Client: The target is a bacterial DUF1349 domain-containing protein: MTDAPFFYKEVEGDFILRAKVSHDFVSTYDACVLLALENEKLWAKACFEYTDLGTHSVVTVMTNERSDDANGVDVDGDEVWLQLSRKDNLFAIHYSLDGKEFKMARLCHLPMQKKIKVGLEAQSPTGDGGSRRFSNVSLELRSLEDIRNGN

The starting minibinder is: MGADTPFEITVPVPNEDDLDLANEIVERVNRVSDPDGDALIDVVENDDGTVSYYFRSLRVALLAFRALRRRGLKAKLFLVDEDGDKWPHEPRR

Consultant: All structures and binding effects here are computed, and only experiments could confirm them.

Client: The first trial gives the binder lysine in place of Leu77 and methionine in place of His89. Both original strand residues touch target Phe7, and His89 also meets target Pro5.

Consultant: Predicted affinity falls sharply, leaving no reliable binding pose. A charge beside that aromatic ring is a plausible cause, though methionine may contribute.

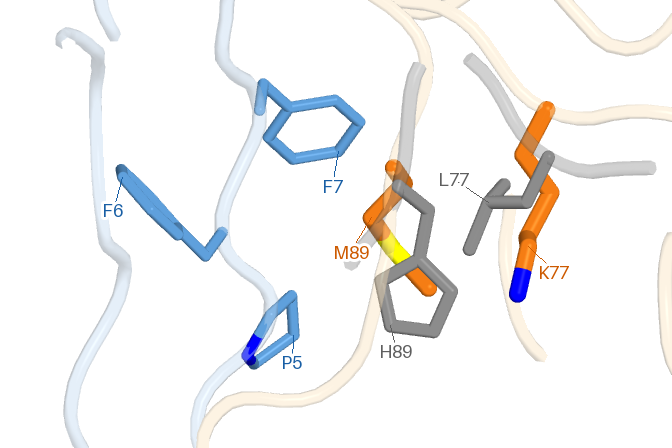
Methionine in place of His89 and lysine in place of Leu77 near target Pro5, Phe6 and Phe7, with old side chains gray, new ones orange and target residues blue. Only one of the repeated predictions is pictured each time, with dashes for its possible hydrogen bonds; a bond that most other predictions lack is treated as absent in the text.

Client: Next come leucine in place of Arg66, which grazes target Asp3, and phenylalanine in place of Trp87, which contacts target Phe7, Tyr8, Lys9, Leu17, Gly119, Val137 and Leu139.

Consultant: The pair scores far below the reference, still the starting design, and its placement is uncertain. A smaller ring probably cannot fill tryptophan's broad site.

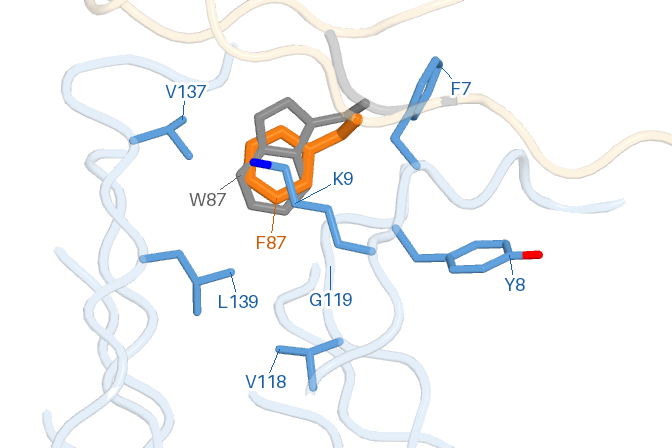
Phenylalanine in place of Trp87, with target Phe7, Tyr8, Lys9, Val137 and Leu139.

Client: What about serine in place of Gly2, which has no lasting contact, and tyrosine in place of Pro88, whose backbone hydrogen-bonds to target Tyr8?

Consultant: That is predicted to be strongly deleterious. Tyr88 keeps the bond and Ser2 pairs with the backbone of target Arg132 and Phe134, but the binder shifts, losing other contacts with target Pro5 and Phe134. Proline's rigidity may help position the strand.

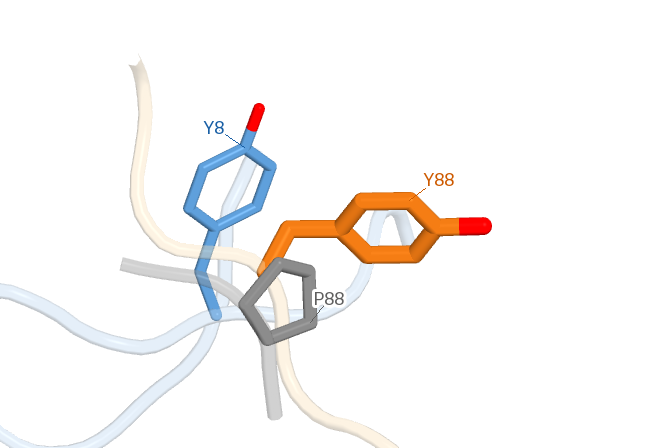
Tyrosine in place of Pro88, beside target Tyr8.

Client: Now take valine in place of Leu79, which rests against target Phe7, Leu120 and Phe134, and alanine in place of Glu82, which touches target Ser135 and hydrogen-bonds to the Asn136 backbone.

Consultant: The change is computed to be highly unfavorable, with no dependable pose. Shortening these side chains could leave a hydrophobic gap and remove a polar anchor.

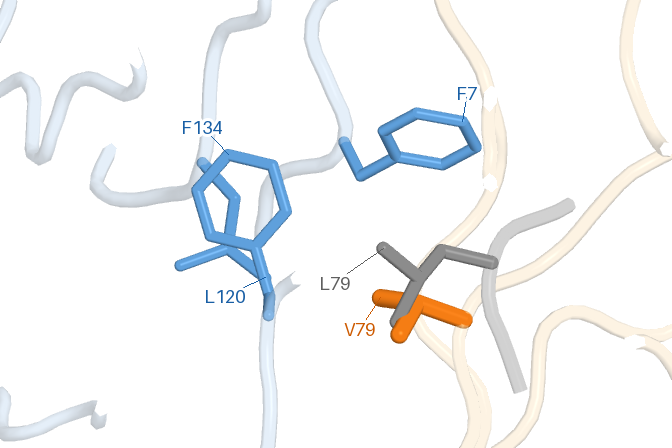
Valine in place of Leu79, with target Phe7, Leu120 and Phe134.

Client: And tryptophan in place of both Phe7 and His89 of the binder? Each lies against the target's own Phe7.

Consultant: Predicted affinity falls steeply, and the model cannot place the binder with confidence. Such bulky rings may crowd the same patch.

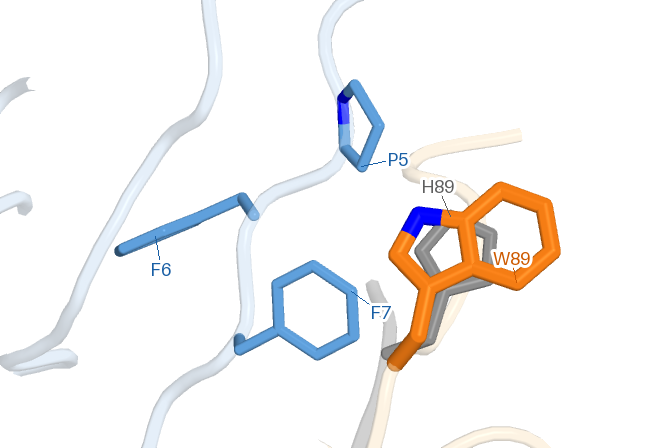
Tryptophan in place of His89, near target Pro5, Phe6 and Phe7.

Client: This trial has tyrosine in place of Phe78, which only brushes target Phe7, and aspartate in place of Glu82, the partner of target Ser135 and Asn136.

Consultant: It is predicted to be neutral, so the reference stays. Tyr78 remains peripheral, while Asp82 loses Ser135 but keeps the hydrogen bond to Asn136, suggesting that a shorter acid suffices.

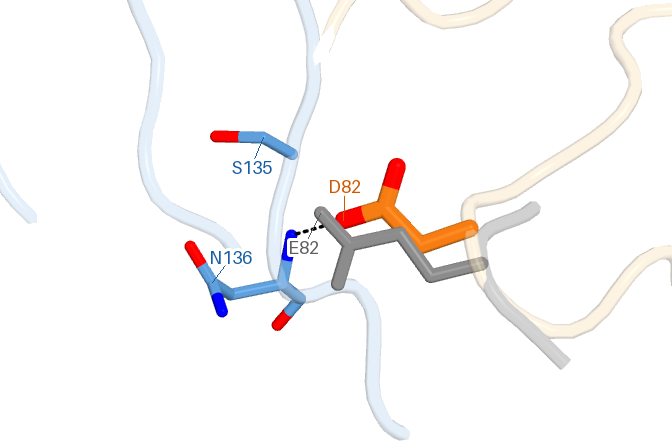
Aspartate in place of Glu82, with target Ser135 and Asn136.

Client: Consider aspartate in place of Ala3, phenylalanine in place of Leu77 and leucine in place of His89. Ala3 skims target Phe134 and Ser135, while the others meet target Phe7, with His89 also on Pro5.

Consultant: This design scores above the reference and replaces it. Binder Asp3 hardly contacts the target, Phe77 and Leu89 keep their predecessors' partners, and Leu58 leaves target Pro5. Aromatic packing between Phe77 and target Phe7 might help, but no substitution is isolated.

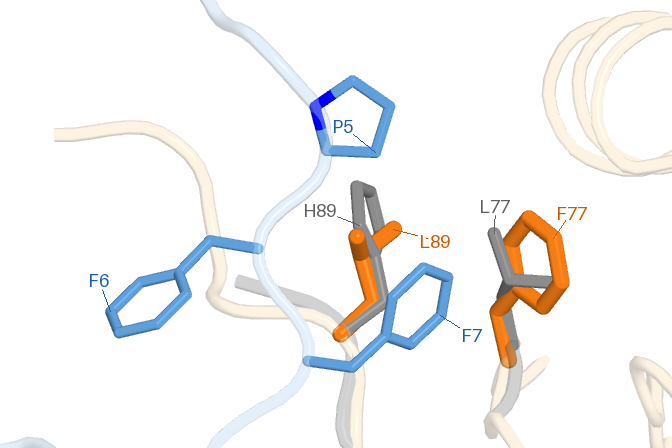
Leucine in place of His89 and phenylalanine in place of Leu77, with target Pro5, Phe6 and Phe7.

Client: What of phenylalanine in place of Leu79, in its hydrophobic site, and arginine in place of Glu90? That glutamate pairs with the target's Phe6 backbone, touches Phe6 and Tyr8, and forms a salt bridge with Lys117.

Consultant: Predicted affinity is essentially unchanged, and neither is kept. Phe79 additionally reaches target Val137. Arg90 retains the backbone pairing but trades the salt bridge for a hydrogen bond to the target's Thr2 backbone. The bridge may be dispensable, or gains may offset its loss.

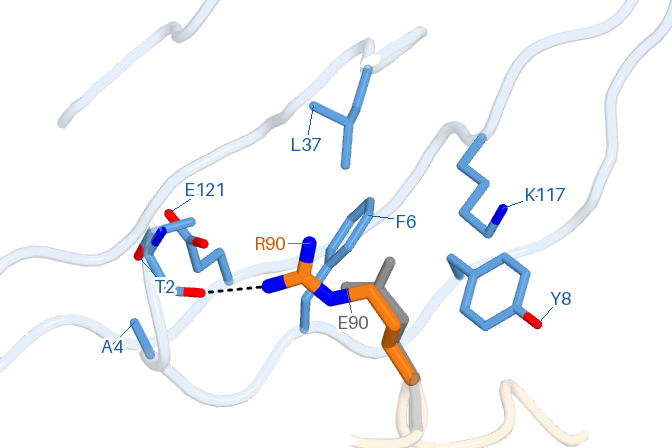
Arginine in place of Glu90, with target Thr2, Phe6, Tyr8 and Lys117.

Client: Then comes isoleucine in place of Phe77, which sits against target Phe7, with asparagine in place of Glu90, the partner of target Lys117.

Consultant: Together they are computed to be unfavorable. Asn90 still hydrogen-bonds to Lys117, but Ile77 scarcely reaches Phe7, and binder Trp87 loses target Leu17. Looser hydrophobic packing is a likely explanation.

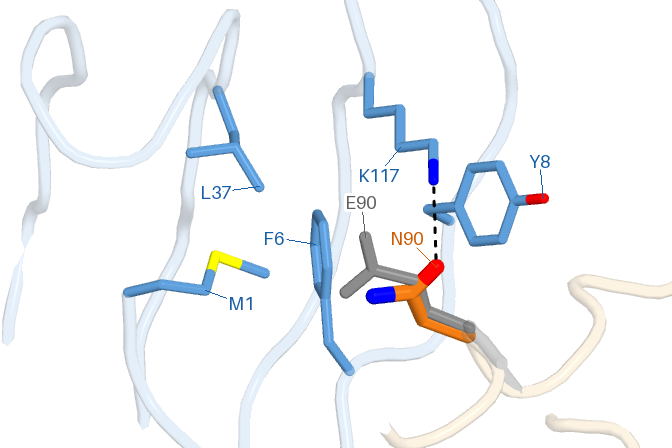
Asparagine in place of Glu90, with target Phe6, Tyr8 and Lys117.

Client: How about alanine in place of Arg66, currently without a stable contact, and leucine in place of Glu82, which bonds to the target's Asn136 backbone?

Consultant: The result scores below the reference. Ala66 stays clear of the target, and Leu82 touches Asn136 but cannot hydrogen-bond through its side chain. Since aspartate was tolerated, the lost bond may be responsible.

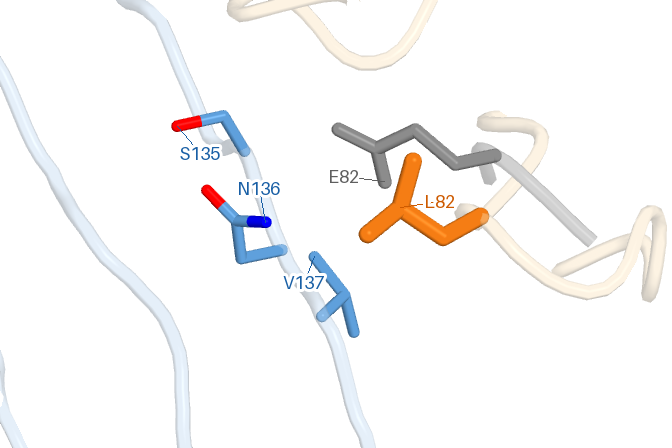
Leucine in place of Glu82, with target Ser135, Asn136 and Val137.

Client: Next, the binder takes methionine in place of Phe7 and arginine in place of Leu89. Both old side chains contact target Phe7, and Leu89 also covers Pro5.

Consultant: Predicted affinity falls, despite a new salt bridge from binder Arg66 to target Asp3. Arg89 keeps both partners, but Met7 makes only glancing contact. Losing a ring and adding charge may each suit this nonpolar patch poorly.

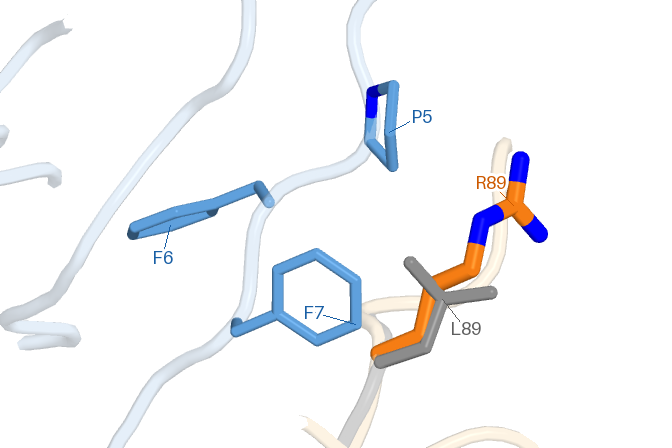
Arginine in place of Leu89, with target Pro5, Phe6 and Phe7.

Client: What follows from tyrosine in place of Thr5, which hydrogen-bonds to the target's Phe134 backbone, and methionine in place of Pro88, which lies along target Tyr8?

Consultant: They are predicted to be severely deleterious. Met88 holds on to Tyr8, but Tyr5 finds no lasting partner. Binder Leu62 loses target Pro5 and Leu79 loses target Phe134, as in the earlier proline substitution, again hinting that proline maintains the fit.

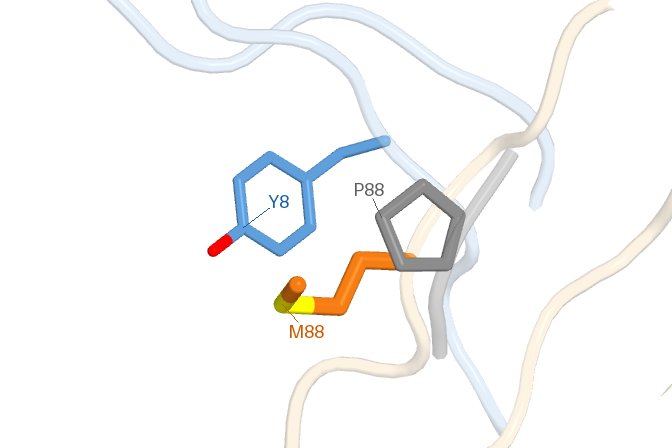
Methionine in place of Pro88, beside target Tyr8.

Client: Now there is valine in place of Thr5, the partner of target Phe134, and histidine in place of Leu89, over target Pro5 and Phe7.

Consultant: Predicted affinity rises, making this the reference. Val5 nestles against Phe134, and the restored His89 keeps both contacts. Binder Leu58 regains target Pro5, while Arg66 and Arg92 bond to the backbone of target Asp3 and Ala4, respectively. Valine's nonpolar, strand-friendly shape may help, although histidine could share the credit.

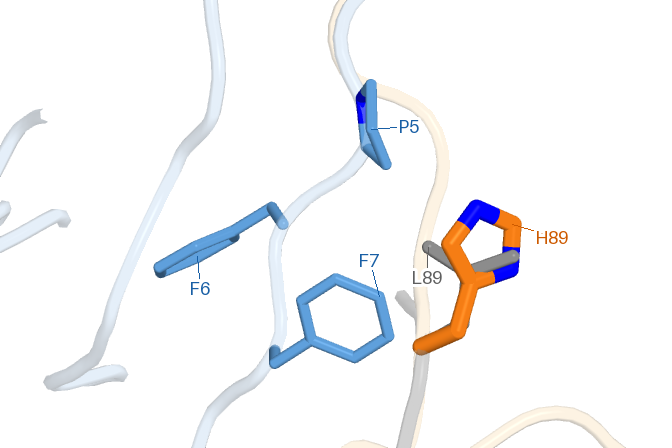
Histidine in place of Leu89, with target Pro5, Phe6 and Phe7.

Client: And glutamate in place of Asp17, a helix residue away from the interface, with leucine in place of Phe77, next to target Phe7?

Consultant: That combination is computed to be unfavorable. Leu77 still meets Phe7, but binder Arg66 loses its bond to target Asp3 and Arg92 leaves target Leu37. Because Glu17 makes no lasting contact either, this supports an aromatic preference at position 77.

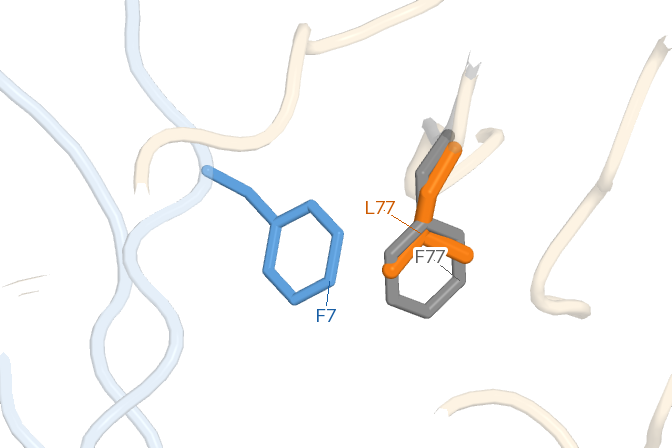
Leucine in place of Phe77, beside target Phe7.

Client: Take serine in place of Asp4, which forms a salt bridge with target Arg133, and alanine in place of Pro91, which touches target Asp3.

Consultant: These are predicted to be beneficial and enter the reference. Ser4 stays against Arg133 without the salt bridge, Ala91 still touches Asp3, and binder Glu82 adds packing with target Asn136. The contacts do not readily explain the gain.

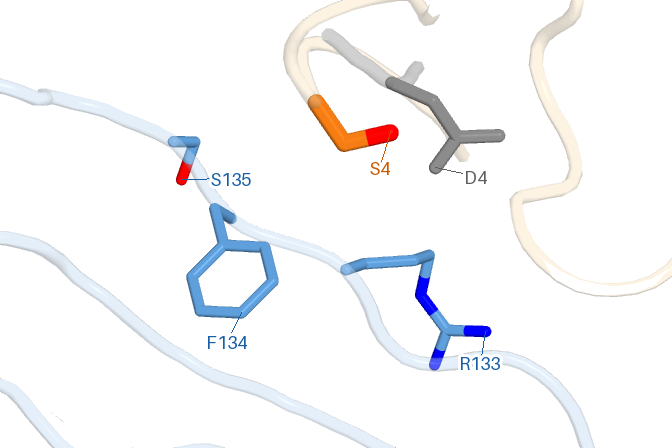
Serine in place of Asp4, with target Arg133, Phe134 and Ser135.

Client: What about tyrosine in place of Arg66, lightly touching target Asp3, and aspartate in place of Glu90, which bridges to target Lys117?

Consultant: This scores far below the reference. Asp90 preserves the salt bridge and backbone pairing, and Tyr66 has no stable contact. Elsewhere, binder Ser4 leaves target Arg133 and Val5 loses its backbone bond to target Phe134. The shorter acid might pull the binder askew, but either substitution could be responsible.

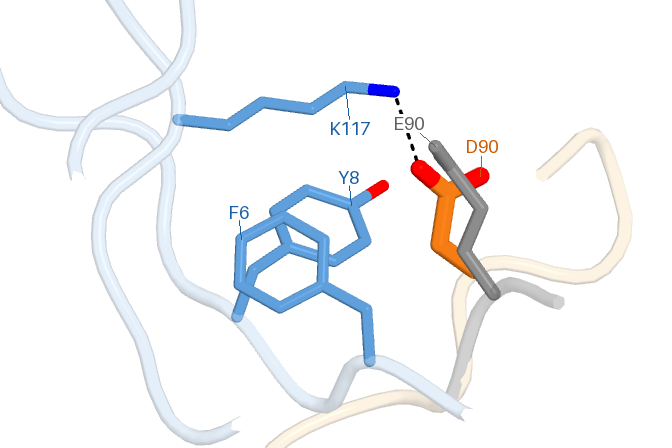
Aspartate in place of Glu90, with target Phe6, Tyr8 and Lys117.

Client: Which design is best overall?

Consultant: The current reference, whose predicted affinity is far above the start's. It carries Asp3, Ser4, Val5, Phe77 and Ala91, with His89 restored: MGDSVPFEITVPVPNEDDLDLANEIVERVNRVSDPDGDALIDVVENDDGTVSYYFRSLRVALLAFRALRRRGLKAKFFLVDEDGDKWPHEARR

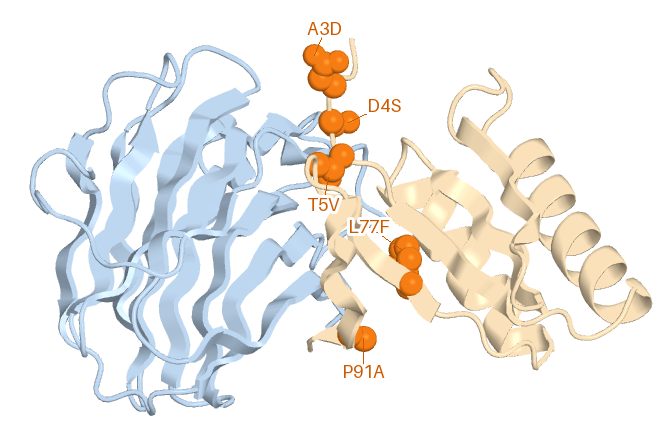
The final complex, with the target pale blue, the binder pale orange and side chains that differ from the start as orange spheres.

Client: What does this target want from a binder?

Consultant: The predictions favor a binder strand, residues 86 to 92, paired with the target's backbone at Ala4, Phe6 and Tyr8. Along it they favor a large Trp87, rigid Pro88 and His89, with Glu90 and Arg92 meeting target Lys117 and Glu121. Target Phe7 is the hydrophobic center, surrounded by binder Phe7, Leu58, Phe77 and Leu79, while binder Leu62 covers target Pro5. At the edges, they favor Val5 against target Phe134 and an acid at position 82 for the target's Asn136 backbone.

Although substitutions always came in combination, the predictions argue against charge or excess bulk around target Phe7, shrinking binder residues 77, 79 or 87, and replacing Pro88. Salt bridges appear less decisive than close packing and backbone pairing.